Q: The target is DNA-directed RNA polymerase subunit H from Archaea: MPDGGKIDVSLNNLVPKHEVISKSEEDKLLEAIGIRKQQLPKLKVTDPQCKLLGAKIGDVVKISRTDMGPNYYYRRVVK

The starting antibody Fv is: VH: QVQLQQSGAELMKPGASVKISCKATGYTFTDGDMEWVKQRPGHGLEWIGEIRPESGKIHYNEKFKGKATFTADKSSNTAYMQLSSLTSEDSAVYYCAREEDSYDLEIDYWGQGTSVTVSS VL: DIKMTQSPSSMYASLGERVTITCKASQDIDDYLNWFQQKPGKSPKTLIYRADSLADGVPSRFSGSGSGQDYSLTISSLEYEDMGIYYCLQDKSTRLTFGSGTKLEIK

Predicted starting complex, target first:
Amino acid sequence: MPDGGKIDVSLNNLVPKHEVISKSEEDKLLEAIGIRKQQLPKLKVTDPQCKLLGAKIGDVVKISRTDMGPNYYYRRVVK
Amino acid sequence: QVQLQQSGAELMKPGASVKISCKATGYTFTDGDMEWVKQRPGHGLEWIGEIRPESGKIHYNEKFKGKATFTADKSSNTAYMQLSSLTSEDSAVYYCAREEDSYDLEIDYWGQGTSVTVSS
Amino acid sequence: DIKMTQSPSSMYASLGERVTITCKASQDIDDYLNWFQQKPGKSPKTLIYRADSLADGVPSRFSGSGSGQDYSLTISSLEYEDMGIYYCLQDKSTRLTFGSGTKLEIK
């Protein structure tokens, strides 16, 4: 049984970086793109990425894809 | 059980200011936005604006900029709206309403309303 | 601001009748449309959110439909307790706007 089988996703350009953004950054994001928070795609709090980040319900997670250009995706953590 | 308890009716003189409270119970106050809505007899519902209690971020309807001022007190789980320079046009029932942050983000609970009457 | 055109402004209907109220948005609101009921002397109550999702505790005779700019609230069989004023609200934009309301009275 692989007992240390975690992959270090920070070293793999094909695996997007996930990070919780601050409420200040969240407010700026929503204002800049002109949407309400409810319009963000959802990410369940039980998702492994939420566990790794310590993300909580109501957080916004930024997903960065550097191997496909400067693309950022945002998801709202929900139950 | 979610409840929004608003302060009582106000009889005011023209030119005065009034502060309406909306105390939230039964949920985490910082888990969503608080909306404020005006209802004059015969004029339906009119959105005044919203406050996000967690960050203090506010959006006002342009019509109410300079008239309404929102605050939120996290320690008492209470949102406030102050109306300044009152005129008879401000006589209305005012509602607070919750927009929940942790679920499908809809307005799901309304306060009981606060009647403000501005003497002519 | 997104303008919400609600019709009719008032109507009379009989018990058991199917009732339909409409809202038209001045632009596509992508199903971010809500319906509220306000009974005489009471605060508004949420009936429908996200165009067609029934709020908790709302009777199944209420339903919502529509997409884009055109939305409807339907009461499949009118009951006496349904008398009141109905409002739509768009929450697509950061500046929320209500429809003008529909007063529903029973003959």

Where does it sit?

A: It covers helical residues K23 to E31 and K37 to Q39 of the target, the loop around R36, and nearby K42, I57 and R76. Numbering runs sequentially along each chain. All structures and binding changes here are computed predictions, not observations.

Q: What happens with L to K at position 105 of VH and D to E at position 91 of VL?

A: VH L105 rests against the target's K37, Q38 and R76, while VL D91 touches R36 and hydrogen-bonds to Q38. Predicted binding is much weaker than for the parent, the best design so far. No reliable pose emerges, but lysine beside two positive residues may be repelled.

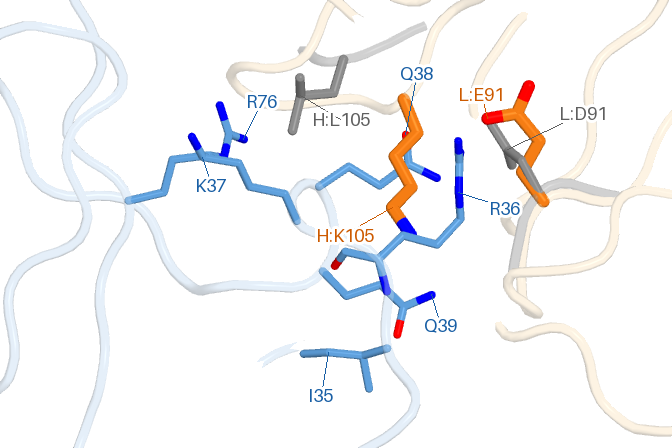
VL D91E and VH L105K overlaid on the parent's pose near R36, K37, Q38 and R76, with old side chains gray, new ones orange and target residues blue. Only one of the repeated predictions is pictured each time, with dashes for its possible hydrogen bonds; some don't hold up in repeat predictions, and the text doesn't count them.

Q: How about K to A at position 57 and S to I at position 102 of VH, with Y to H at position 32 of VL?

A: VH K57 forms a salt bridge with target E31, VH S102 grazes I57, and VL Y32 lies against Q38 and Q39. The step gives weaker predicted binding and an uncertain pose. Losing the salt bridge could contribute.

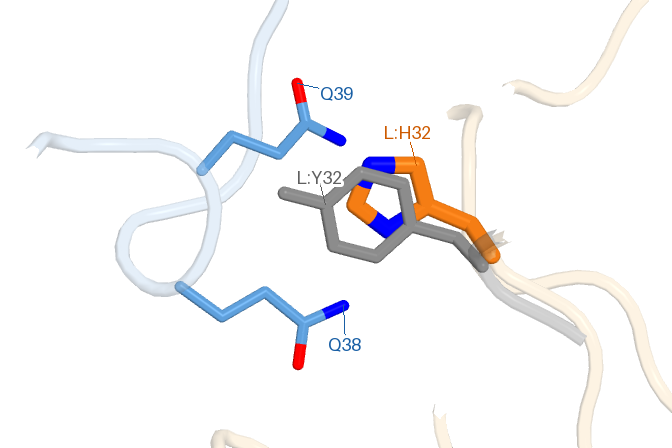
VL Y32H overlaid on the parent's pose, beside target Q38 and Q39.

Q: And R to D at position 52 of VH, with D to A at position 91 and K to Y at position 92 of VL?

A: VH R52 pairs with target E26 and D27. VL D91 hydrogen-bonds to Q38, and VL K92 makes a backbone hydrogen bond with Q39. Predicted binding weakens. The new contacts are unclear, though aspartate facing two acids probably trades attraction for repulsion.

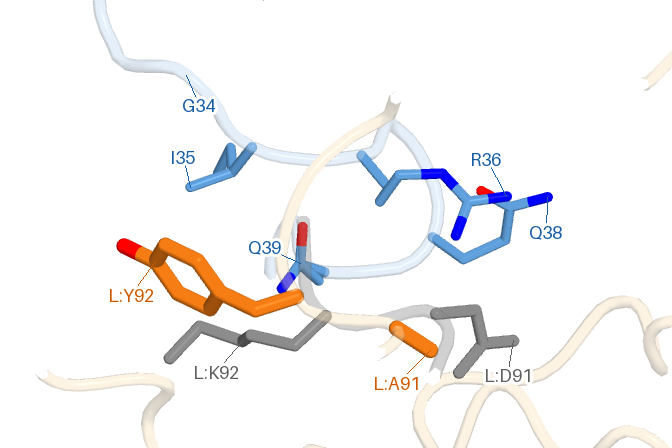
VL D91A and K92Y near target R36, Q38 and Q39.

Q: What of E to Y at position 54 and L to Y at position 105, both in VH?

A: VH E54 leans on target K23, and L105 on K37, Q38 and R76. Binding is predicted to be weaker. With no dependable pose, crowding by the rings is only a guess.

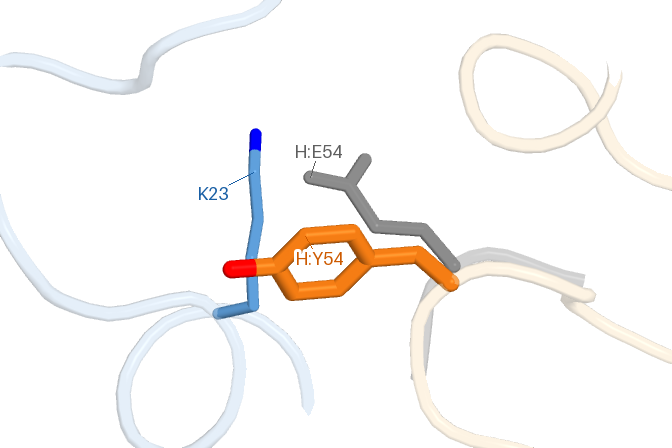
VH E54Y overlaid on the parent's pose, beside target K23.

Q: Suppose Y to D at position 103 of VH joins K to D at position 92 of VL?

A: Both make backbone hydrogen bonds, VH Y103 with target R76 and VL K92 with Q39. Weaker predicted binding follows, with the pose unresolved. Such bonds need no particular side chain, so the contacts explain little.

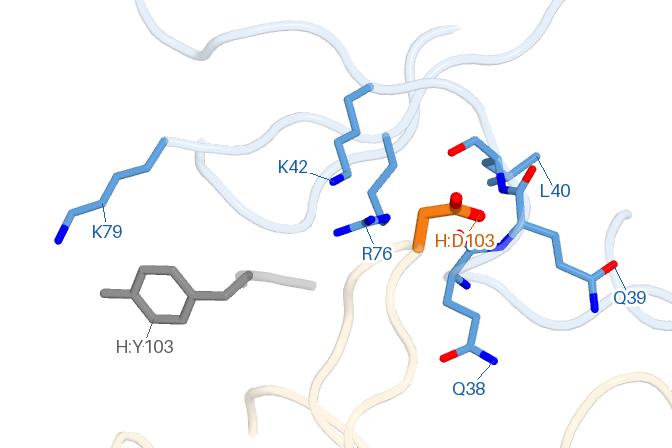
VH Y103D overlaid on the parent's pose, near target Q38, K42 and R76.

Q: What about R to S at position 52 and D to N at position 104 of VH?

A: VH R52 bridges to target E26 and D27, and VH D104 to K42. Predicted binding becomes much weaker. The model cannot place this variant confidently, plausibly because two separate charge anchors disappear together.

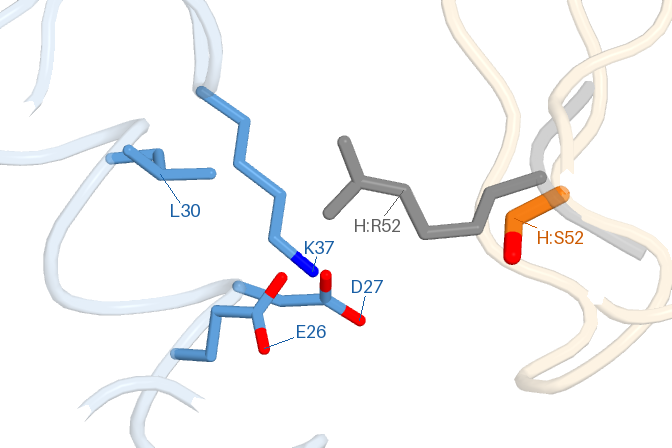
VH R52S overlaid on the parent's pose, near target E26, D27 and K37.

Q: And R to Y at position 52 with L to I at position 105, in VH?

A: VH R52 holds the same two target acids, and L105 contacts K37, Q38 and R76. The pair makes predicted binding weaker. The geometry is uncertain, but neutral tyrosine cannot form arginine's salt bridges.

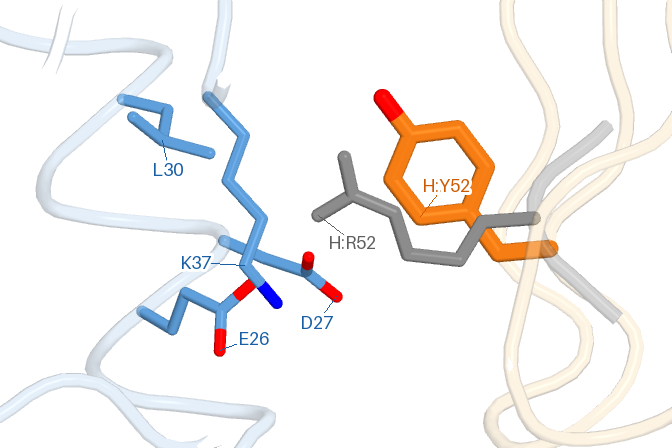
VH R52Y overlaid on the parent's pose, near target E26 and D27.

Q: How do E to N at position 50 and D to S at position 104 of VH fare?

A: VH E50 pairs with target R36, and VH D104 with K42. Predicted binding is weaker, without a trustworthy pose. Removing two acids that face positive residues is the likely cost.

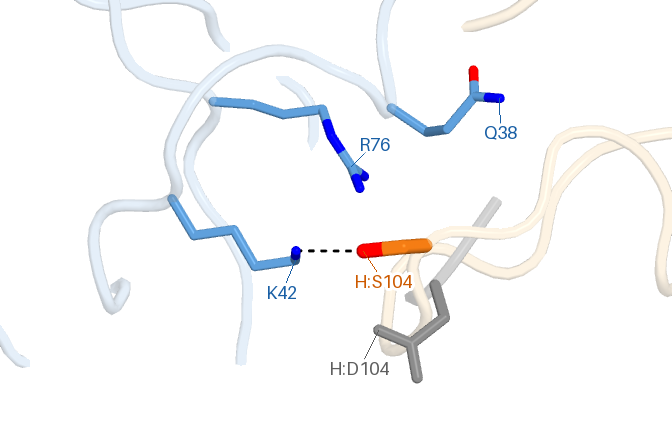
VH D104S near target Q38, K42 and R76.

Q: What comes of S to T at position 55 and L to I at position 105 of VH?

A: VH S55 hydrogen-bonds to target D27, and L105 lies against K37, Q38 and R76. Predicted binding is stronger, so this becomes the parent. T55 keeps the hydrogen bond and also packs against K23 and D27, presumably helped by its extra methyl. I105 has no lasting contact, but VH D104 gains a salt bridge to R76 and VH E106 one to R36. Either replacement could be responsible. Since I105 is tolerated here, losing R52 looks the likelier problem in their earlier pairing.

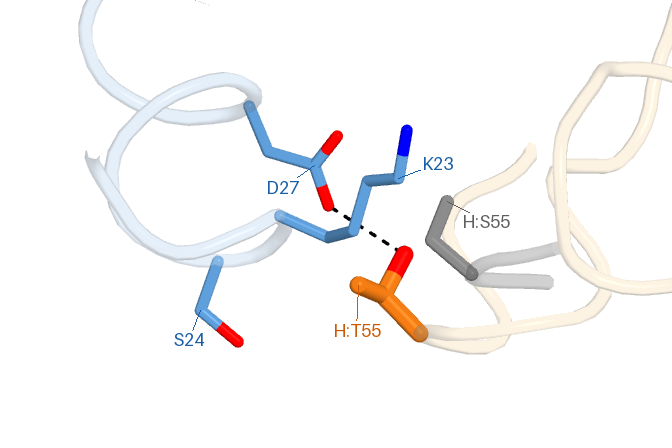
VH S55T beside target K23, S24 and D27.

Q: And D to L at position 101 with S to T at position 102, in VH?

A: In this parent, VH D101 makes a backbone hydrogen bond with target R76, and S102 skims I57. The result is stronger predicted binding, and both replacements carry forward. L101 only brushes K37, while T102 and VH Y103 settle against I57, and VH I105 against K37 and Q38. This packing may outweigh the salt bridges lost from VH E35 to R36 and VH D104 to K42.

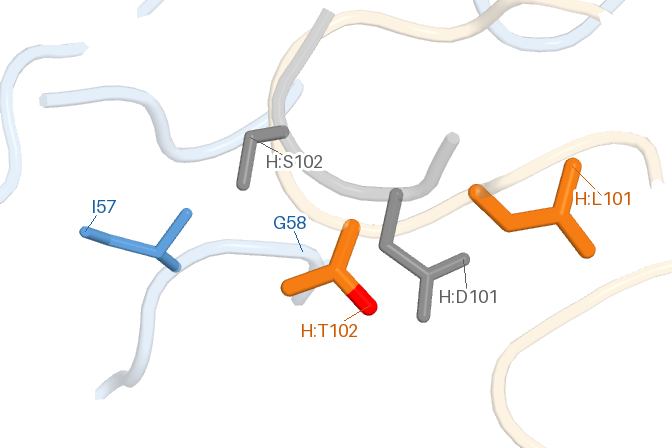
VH S102T and D101L near target I57 and G58, with the old binder overlaid on the new pose.

Q: What about Y to E at position 103 of VH and K to Y at position 92 of VL?

A: VH Y103 now rests on target I57, and VL K92 on Q39. Much weaker binding is predicted. No clear pose shows which replacement matters, though both change charge and shape.

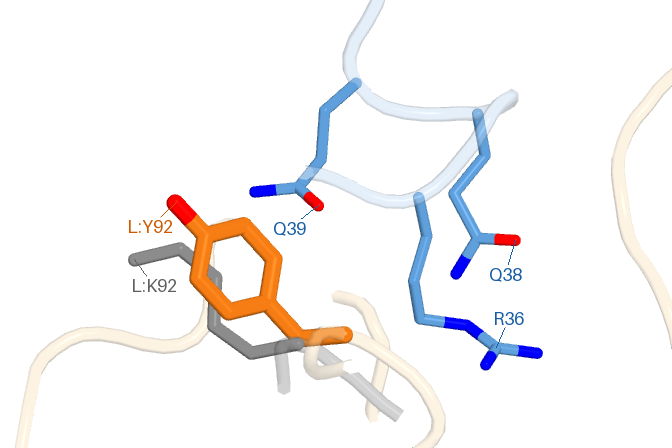
VL K92Y overlaid on the parent's pose, near target R36, Q38 and Q39.

Q: Take H to G at position 59 of VH, with Y to L at position 32 and T to V at position 94 of VL?

A: VH H59 hydrogen-bonds to target E31, and VL Y32 to the backbone of Q38. VL T94 lightly touches I35 and R36. Predicted binding turns much weaker. The pose is doubtful, but none of the new side chains can hydrogen-bond, which may explain it.

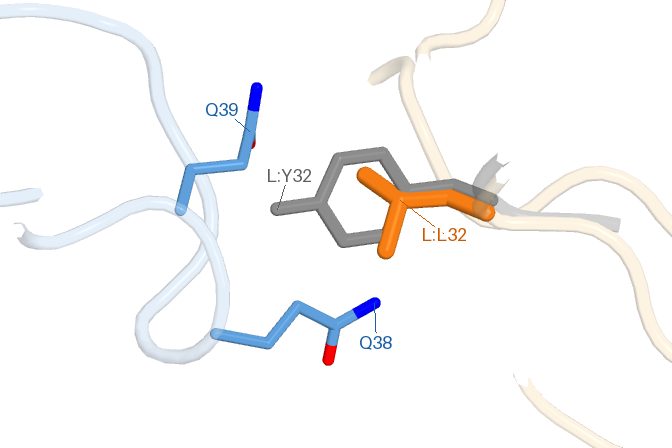
VL Y32L overlaid on the parent's pose, beside target Q38 and Q39.

Q: How about L to I at position 101 of VH and K to R at position 92 of VL?

A: VH L101 grazes target K37, and VL K92 lies along Q39. Predicted binding comes out weaker. I101 reaches I57 and R92 adds a backbone hydrogen bond with Q39, but the pose shifts. VH D33 and E35 gain salt bridges, while VH H59 loses its bond to E31, E99 its bridge to R36 and T102 its packing on I57. Those losses may dominate.

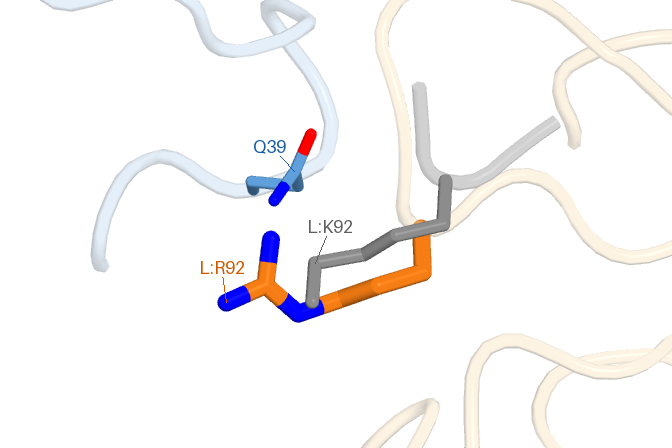
VL K92R beside target Q39.

Q: And K to D at position 57 of VH with T to I at position 94 of VL?

A: VH K57 lies against target D27, and VL T94 brushes I35 and R36. This step leaves predicted binding much weaker and the pose undetermined. Aspartate near the acidic D27 and E31 would probably be repelled.

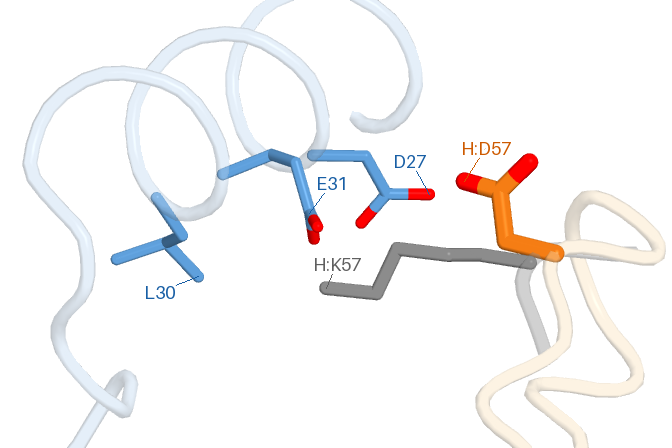
VH K57D overlaid on the parent's pose, near target D27, L30 and E31.

Q: What follows from D to I at position 33, E to D at position 100 and Y to E at position 103, all in VH?

A: VH D33 and E100 have no persistent contacts, and Y103 sits on target I57. Predicted binding is stronger, making this the parent. The new contacts are faint: I33 with R36, D100 with Q38, and E103 with Q38 and R76. VH E35 regains its bridge to R36, but VH I105 loses its packing and VH R52 nears the like-charged K23 and K37. These contacts do not clearly explain the gain. E103 is tolerated here, which casts suspicion on its earlier partner, VL Y92.

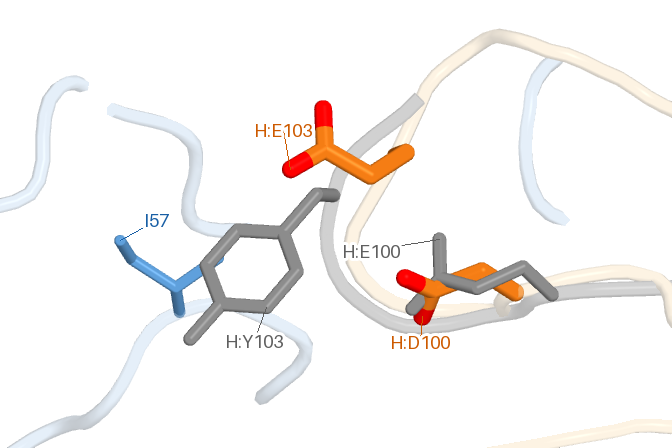
VH Y103E and E100D, with target I57.

Q: Which design is best overall?

A: That one, with VH I33, T55, D100, L101, T102, E103 and I105, and VL unchanged. Its predicted binding is much stronger than at the start, with moderate confidence in the interface: VH: QVQLQQSGAELMKPGASVKISCKATGYTFTDGIMEWVKQRPGHGLEWIGEIRPETGKIHYNEKFKGKATFTADKSSNTAYMQLSSLTSEDSAVYYCAREDLTEDIEIDYWGQGTSVTVSS VL: DIKMTQSPSSMYASLGERVTITCKASQDIDDYLNWFQQKPGKSPKTLIYRADSLADGVPSRFSGSGSGQDYSLTISSLEYEDMGIYYCLQDKSTRLTFGSGTKLEIK

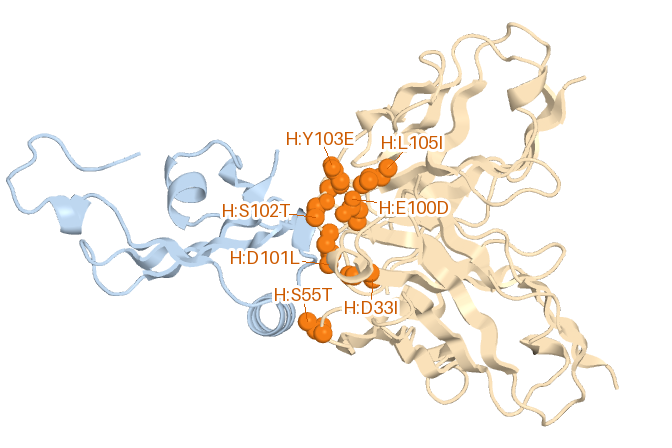
The final complex, with the target pale blue, the binder pale orange and side chains that differ from the start as orange spheres.

Q: What does this target want from a binder?

A: The predictions favor matched charges: acids at VH 35, 50, 99 and 106 around target R36, an acid at VH 104 for K42 and R76, and positive VH R52 and K57 facing E26, D27 and E31. Small hydroxyl-bearing side chains suit VH 55, bonding to D27, and VH 102, packing against I57 and G58, with threonine retained at both. VH H59 bonds to E31, while VL Y32, K92, T94 and L96 line Q39 and R36.

The predictions disfavor removing or reversing those charges, putting lysine or tyrosine at VH 105, and replacing VL Y32, D91, K92 or T94. Every step combines replacements, so each single-position preference remains an inference.